Side-chain swaps in a minibinder against FixJ

The target is FixJ, a LuxR-family two-component response regulator from Sphingomonadales.

Target sequence: MKLLDDDFENIQNHEAHFDSKLRLYVIDDDSDIRKSLHFMFSPTKIRVWPFASASDFLEQLQYLTPGPILLDIRMENIDGLQLLEILKQKGMTWPVVILTAHGDVAVAVRAMKLGAIDFLEKPFPPEALDLAVEHAFERLEQAEHVLSARDRARYRIGQLTARERETMAILMEGVPNKEVAHRLCLSVRTVEMHRANALAKLNVKSIAEVVRLANIGGLTPEMRMSLENGKEN

Starting binder: PSKYDVELMPAEDGKAQAMVFDQDTGDAKYLVMNIARFLDVRGDEDLKRRLAEGPTEEAFNELYGALMDMARAIVENNDDELARRVD

The two are predicted to dock like this:
């Protein structure tokens, strides 16, 4: 029993066996669009995953890996603007490119205000499609990089002890060790120890780098000093 | 030649998601398969053993192909019962 579960966890970690293909989600009730896009990308590393409705997409969403979305606006039941609103409320950062009918500028503008990154008028030239999709994958990679860096920074800062954090918070104001020692009622030697331990745990060489790390983590100076009060985990 | 094109994606917790695309209609069907349940339903104890023993590229390719074949068969035959058994 334990052996079987552990063995399949190892299978999941062998990403080479599931192919490193890029996923492009297409949400359009027009079967000709879904077939055309599937065909167009079939010789590439981009795999089109088509959905005939917003509901079908939402049912599968929990199992999907991040990827750009080509989203038709005019669909039955849940239209593309409604879907875009739902995705925004879920905090989803996957790039969305709108597919729109000719002359539907007001709808395209509304979608852009809801966070879409681009739009394409149907019928779209292959070159315009390729550029929009390329841009969407670049935006996806950029967003994943920023979120990952923030999480790593927060984790690393979270490994500091309360004393190390108190010491670092005052040092980040640019004051010398003697002033920090005075404020915390510690010896200068003890402040130097907390400073050295904090820098080692954070794998950085200077207080300036600690400031940079805290900024990457999106932590305010008050949050850096008040982590004992932080019930944010 | 089959009209169905199948793609797989790994999913969390020992699962795989399949997309089965009907090239004639432009429709896609999606199913999630629990790999352990799939192997139990298939009854392939030899593949299960080889995967457990530090899986080789050959064992992974066999698993991958079997998952794709199952997904295609479920969709082609509209077999909701089988889909539930491997979910």
């Amino acid at each position: 029993m334990k052996l079987l579960d552990d063995d399949f966890e190892n299978i999941q970690n062998h990403e080479a066996h599931f192919d490193s293909k890029l996923r492009l989600y297409v949400i359009d009730d027009d079967s000709d669009i879904r077939k055309s896009l599937h065909f167009m990308f079939s010789p590439t590393k981009i795999r089109v995953w088509p959905f005939a409705s917003a509901s079908d997409f939402l049912e599968q969403l929990q199992y999907l890996t991040p990827g750009p979305i080509l989203l038709d606006i005019r669909m039955e039941n849940i239209d593309g603007l409604q879907l875009l609103e739902i995705l925004k409320q879920k905090g989803m950062t996957w790039p969305v490119v709108i597919l729109t009918a000719h002359g539907d500028v007001a709808v395209a503008v509304r979608a852009m205000k809801l966070g879409a990154i681009d739009f394409l008028e149907k019928p779209f030239p292959p070159e315009a499609l390729d550029l929009a999709v390329e841009h969407a994958f670049e935006r996806l990679e950029q967003a994943e990089h920023v979120l990952s860096a923030r999480d790593r920074a927060r984790y690393r800062i979270g490994q500091l002890t309360a004393r190390e954090r108190e010491t670092m918070a005052i040092l980040m104001e640019g004051v010398p060790n003697k002033e920090v020692a005075h404020r915390l009622c510690l010896s200068v030697r003890t402040v130097e120890m907390h400073r050295a331990n904090a820098l080692a745990k954070l794998n950085v060489k200077s207080i300036a780098e600690v400031v940079r790390l805290a900024n990457i983590g999106g932590l305010t100076p008050e949050m850096r000093m008040s982590l004992e009060n932080g019930k944010e985990n | 030649p089959s009209k169905y094109d199948v793609e797989l994606m790994p999913a969390e917790d020992g699962k795989a998601q399949a997309m089965v695309f009907d090239q004639d209609t432009g429709d896609a069907k999606y199913l999630v398969m629990n790999i352990a349940r799939f192997l139990d339903v298939r009854g392939d104890e030899d593949l299960k053993r080889r995967l457990a023993e530090g899986p080789t590229e050959e064992a992974f390719n066999e698993l991958y192909g079997a998952l794709m074949d199952m997904a295609r068969a479920i969709v082609e035959n509209n077999d909701d019962e089988l889909a539930r058994r491997v979910d």

All structures and outcomes here were predicted by computer, and none was measured.

1. The starting binder was the first reference, the design to beat. E7R and M9E changed its first strand, where E7 formed a salt bridge with target K21 and touched R47 and W49, and M9 lay against target R23, W49, L64 and T65. Predicted affinity fell. R7 hydrogen-bonded to the target's V48 backbone but sat near the like-charged R47, while E9 paired with target R23 and left L64 and T65. Charge repulsion, lost nonpolar packing or both may have been responsible.

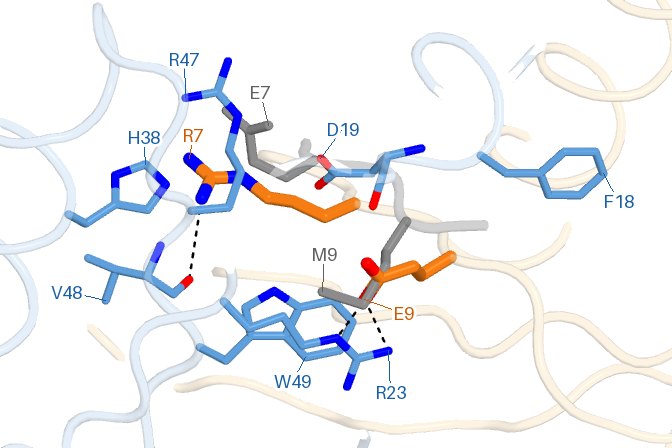
E7R and M9E near target R23, R47 and W49, with old side chains gray, new ones orange and target residues blue. Only one of the repeated predictions is pictured each time, with dashes for its possible hydrogen bonds; the text counts only contacts that most of the models share.

2. P55V replaced a binder loop proline that had no consistent target contact. Computed binding stayed about level, and the swap was not kept. V55 reached target N10 and I11, and binder A11 met target Y63, but these additions apparently counted for little.

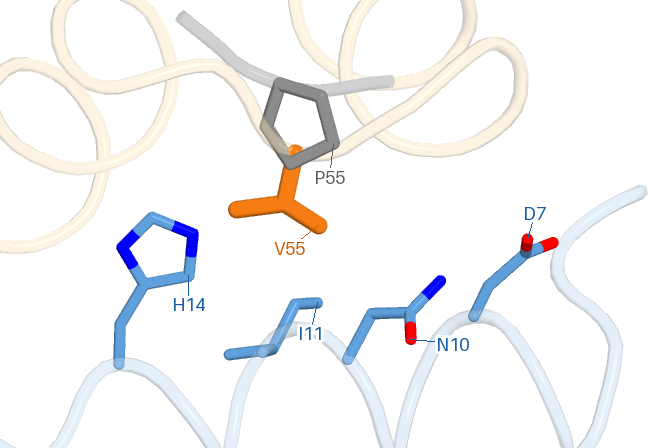
P55V beside target N10 and I11.

3. M9A came with Y30W in the third strand. Binder M9 spanned target R23, W49, L64 and T65, while Y30 touched target W49, F51 and Q60 and hydrogen-bonded to the P50 backbone. The pair came out behind in the prediction. A9 reached only target W49, and W30 retained the ring packing but, lacking a hydroxyl, lost the hydrogen bond. Either loss could have mattered.

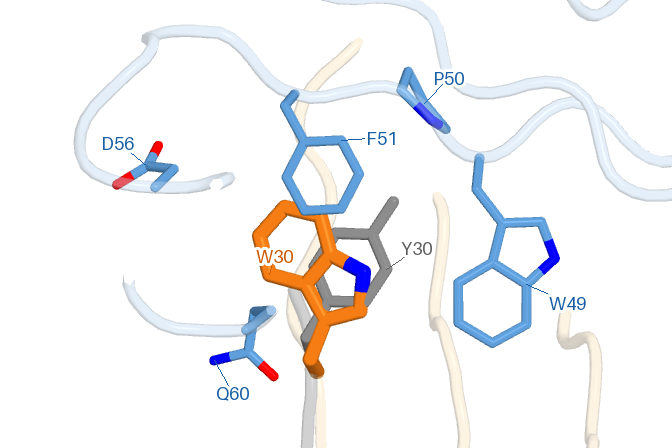
Y30W with target W49, P50, F51 and Q60.

4. M9V and M19V replaced two binder methionines: M9, against target R23, W49, L64 and T65, and second-strand M19, against target W49 and P50. Computed binding went down sharply. V9 lost target L64 and T65, V19 lost target P50, and binder E7 lost its salt bridge. Short, branched valines probably could not cover this surface, though neither swap's share was isolated.

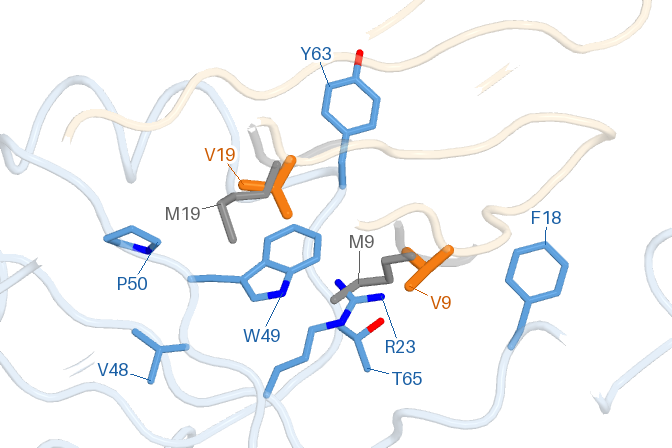
M9V and M19V around target R23, W49, P50 and T65.

5. Y30L altered the binder tyrosine that engaged target W49, P50, F51 and Q60, and L63M altered a third-helix residue resting on target I11. Together they were predicted to weaken binding greatly. L30 kept only target W49 and Q60, and M63 found no lasting partner. Losing the ring and its hydrogen bond was a plausible cause, but this trial alone could not separate the swaps.

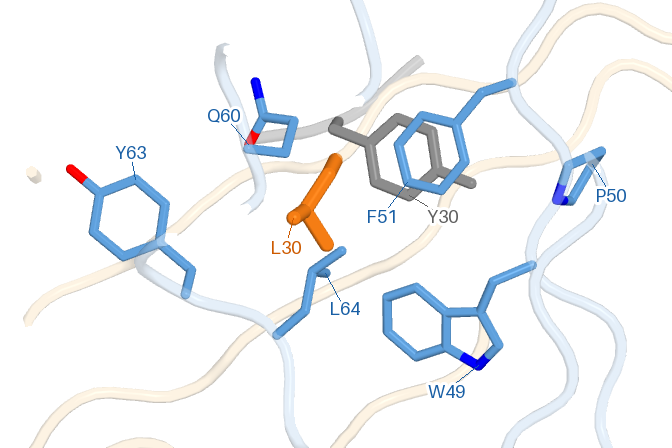
Y30L facing target W49, P50, F51 and Q60.

6. L8A shortened a first-strand residue whose backbone hydrogen-bonded to target R23. Predicted affinity rose, making this variant the reference. A8 had no persistent target contact, while binder A11 settled against target Y63. The smaller side chain may have let the strand sit differently, although the contacts did not clearly explain the gain.

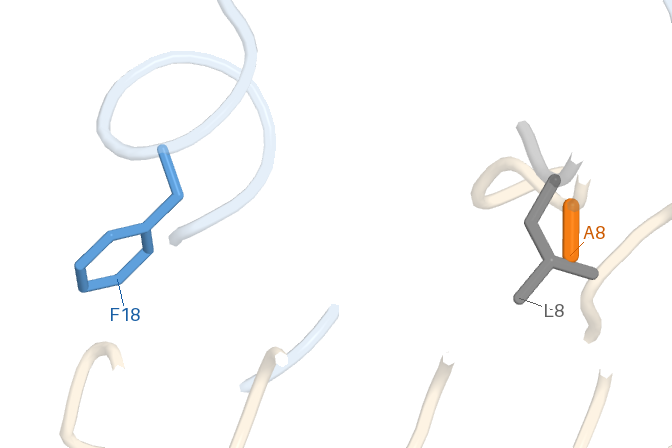
L8A near target F18.

7. G26D and E57W changed a third-strand glycine, whose backbone hydrogen-bonded to target R34, and a third-helix glutamate, which touched target F18. The variant came out far behind in the prediction. It could not be placed reliably on the target, so its contacts were unknown. Glycine may allow a backbone shape that aspartate disfavors, or the tryptophan may have been too bulky.

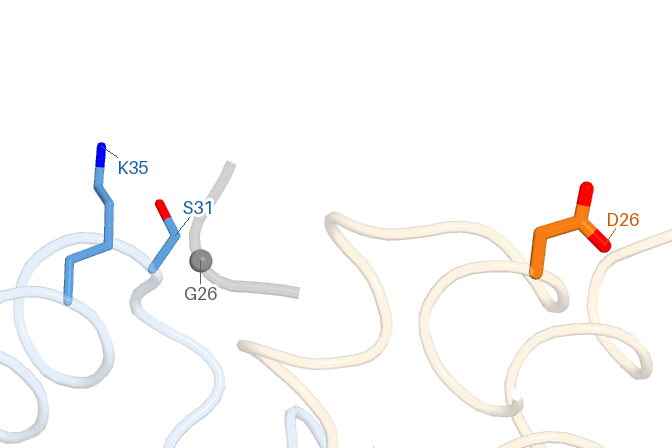
G26D near target S31 and K35, with the variant overlaid on the earlier design's pose.

8. A28L enlarged a third-strand alanine that sat against target P50. Computed binding went down. L28 touched both P50 and F51 of the target, but binder M19 lost target P50, binder Y30 lost target W49, and binder D27 lost its salt bridge to target R34. The extra bulk seems to have dislodged its neighbors.

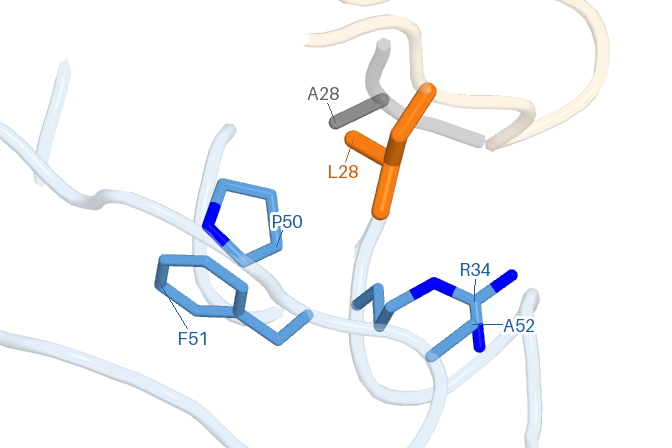
A28L beside target R34, P50 and F51.

9. E12P replaced a first-strand glutamate that only grazed target Q12. Predicted affinity was essentially unchanged, and the reference stood. P12 leaned on target Y63, while binder L39 left target F8. The position appeared to tolerate a rigid residue without clearly benefiting from it.

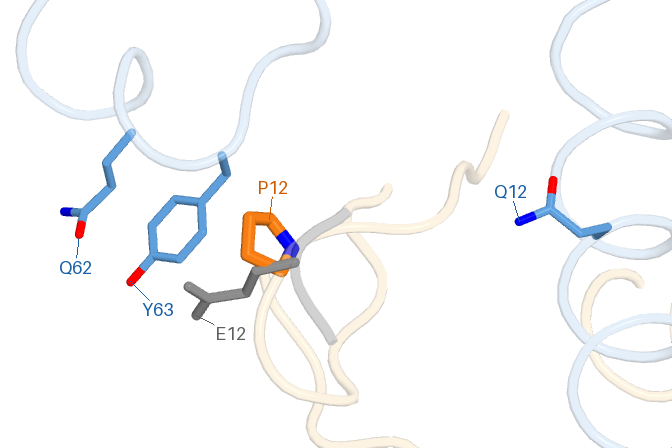
E12P with target Q12, Q62 and Y63.

10. M19W was combined with I35L in the first helix. Binder M19 had covered target W49 and P50, and I35 had touched target F8. Predicted affinity fell steeply. W19 retained target W49 but traded P50 for H38, while L35 stayed on target F8. The large indole may have fitted poorly, though a cost from I35L could not be excluded.

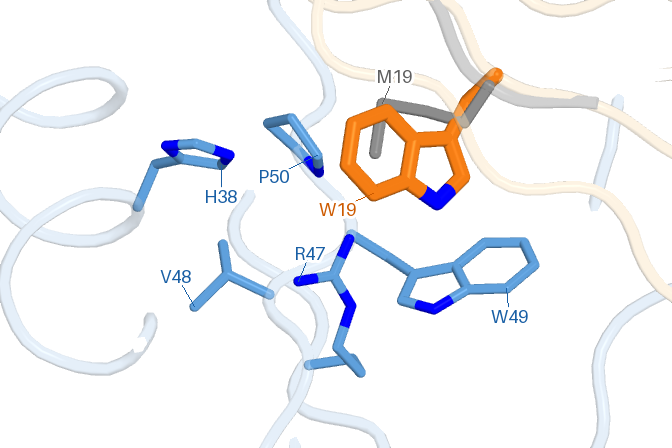
M19W among target H38, W49 and P50.

11. M19R changed the same methionine over target W49 and P50, and F60I replaced a third-helix ring that contacted target I11 and F18. The prediction put the pair roughly even with the reference, and neither was kept. R19 lay along target W49 and hydrogen-bonded to the V48 backbone, while I60 touched target I11 and H14. Arginine's long, flexible chain may have stood in for methionine's.

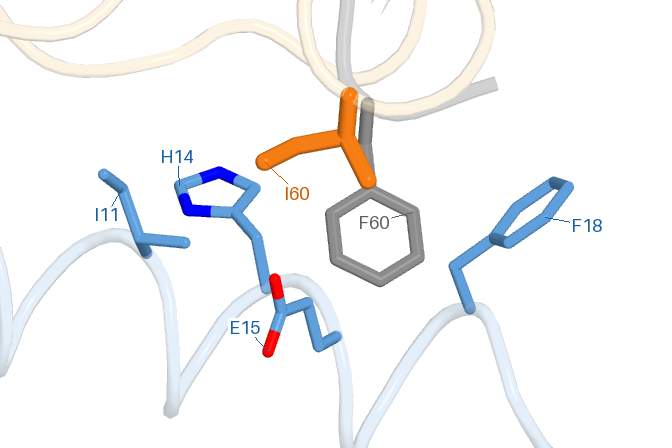
F60I near target I11, H14 and F18.

12. D27N removed the charge from a third-strand aspartate that formed a salt bridge with target R34. Computed binding held steady, so the reference kept its aspartate. N27 hydrogen-bonded to the same arginine, suggesting that a neutral polar partner was enough there.

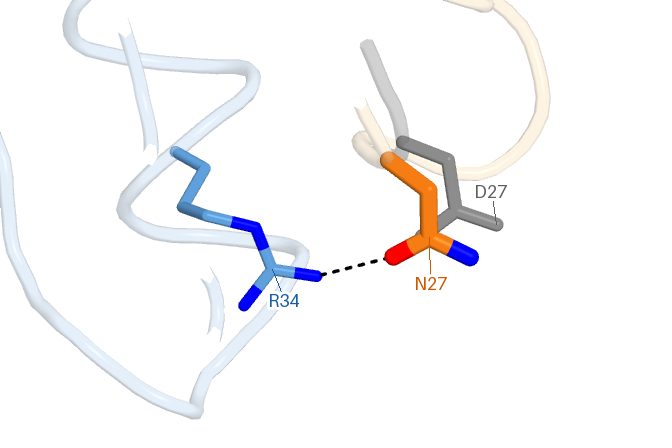
D27N opposite target R34.

13. Y30L was tried alone, again replacing the binder ring that touched target W49, F51 and Q60 and bonded to the P50 backbone. The swap was predicted to weaken binding severely. L30 lost target F51 and the backbone bond, and binder Q17 lost its hydrogen bond to target Q60. This swap could thus account for much of the drop in trial 5, probably because leucine offers neither a flat ring nor a hydroxyl.

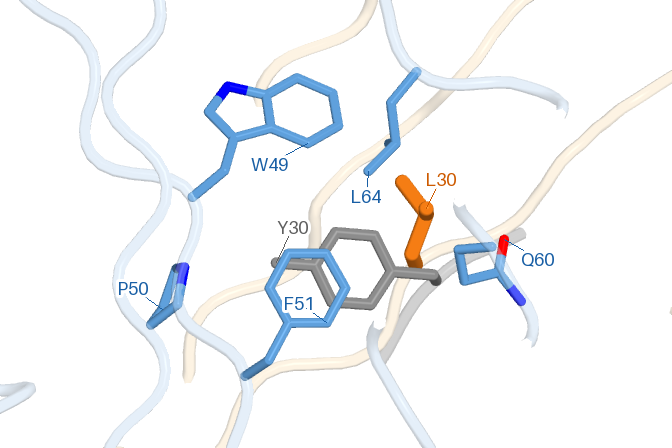
Y30L against target W49, P50, F51 and Q60.

14. P55D and E57Y changed the binder's loop proline, which in this reference touched target I11, and the helix glutamate on target F18. Predicted affinity hardly moved, and both swaps were set aside. Each new side chain contacted target H14 instead, hinting that this part of the interface accepted several arrangements.

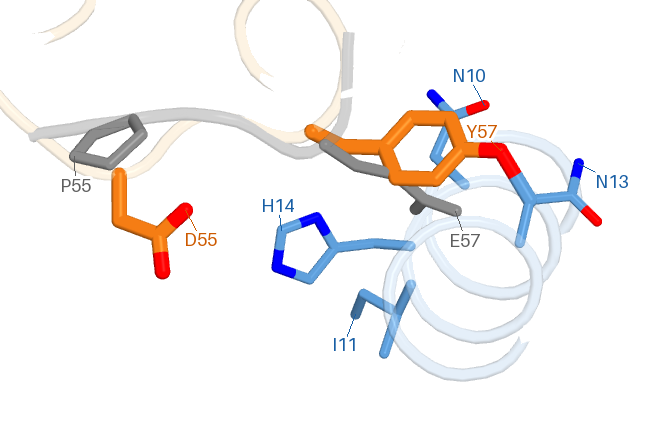
P55D and E57Y near target I11 and H14, with the old binder overlaid on the new pose.

15. Q17I came with F60T. In the binder's second strand, Q17 touched target W49 and Y63 and hydrogen-bonded to Q60, while binder F60 rested on target I11 and F18. Computed binding went up, and both swaps joined L8A in the reference. I17 fitted against target W49, Q60 and Y63, T60 merely brushed target E15 and F18, and the binder's P55 backbone gained a hydrogen bond to target H14. A nonpolar side chain between aromatic rings may have helped, but neither swap was tested alone.

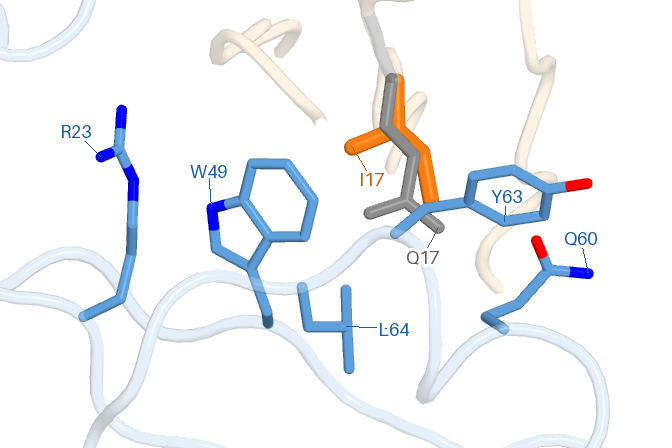
Q17I among target W49, Q60 and Y63.

16. A11M and V32L enlarged residues in the binder's first and third strands, both in contact with target Y63. The variant came out behind in the prediction. M11 and L32 still touched only that tyrosine, so the added volume brought them no new partners and may have crowded it.

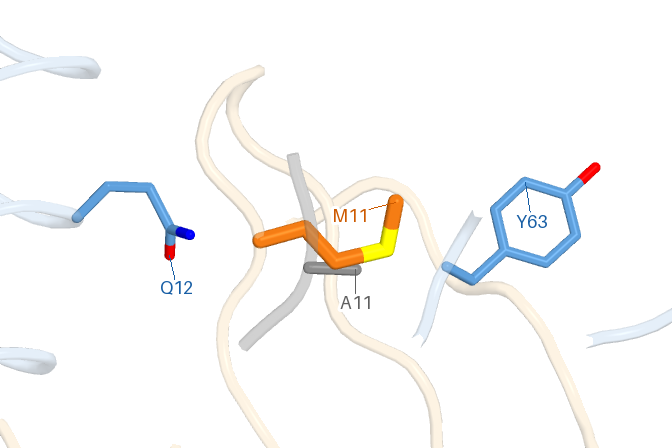
A11M near target Q12 and Y63.

17. E7D was paired with E12P. Binder E7 formed salt bridges with target K21 and R23, touched R47 and hydrogen-bonded to W49, whereas binder E12 had no regular partner. The pair was predicted to strengthen binding and became the reference. D7 preserved those interactions, and P12 only skimmed target Q62 and Y63, so the contacts offered no clear explanation. Since E12P alone had been neutral on an earlier reference, the shorter, less flexible acid may have contributed, though the gain could have required both.

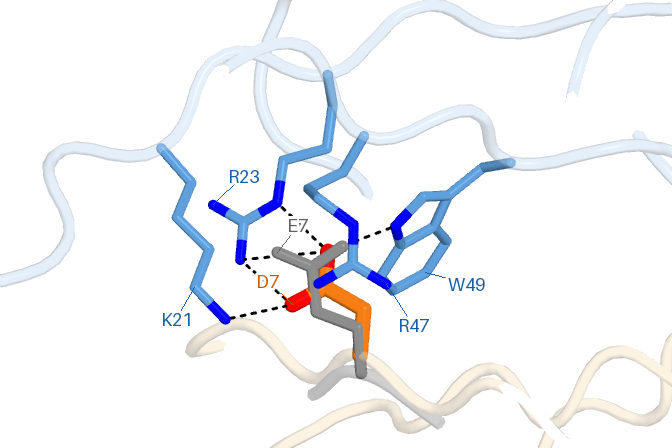
E7D with target K21, R23, R47 and W49.

The best design overall came from trial 17 and carried E7D, L8A, E12P, Q17I and F60T. It came out far ahead of the starting binder in the prediction, with a confidently modelled interface.

Final binder: PSKYDVDAMPAPDGKAIAMVFDQDTGDAKYLVMNIARFLDVRGDEDLKRRLAEGPTEEATNELYGALMDMARAIVENNDDELARRVD

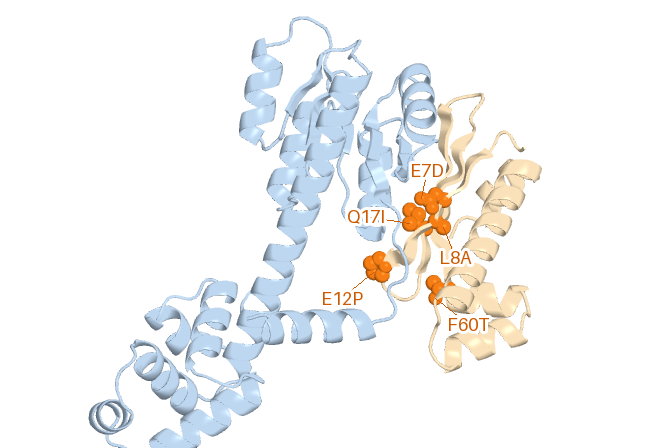
The final complex, with the target pale blue, the binder pale orange and side chains that differ from the start as orange spheres.

The predictions favor a binder whose strands cover the target surface around W49, P50 and Y63. On the binder, that means tyrosine at 30 for its ring and hydroxyl, long flexible side chains at 9 and 19, and small ones at 8 and 28. Paired swaps also support isoleucine at 17 and a short acid at 7, facing target K21 and R23. Binder position 27 can meet target R34 with either an acid or an amide, and binder positions 55 and 60 accept varied chemistry.

The clearest things to avoid in the binder are leucine at 30 and added bulk at 28. With less certainty, because they were tried in pairs, the predictions also disfavor a positive charge at 7, short or acidic residues at 9, valine or tryptophan at 19, tryptophan at 30, larger residues at 11 and 32, and G26D combined with E57W.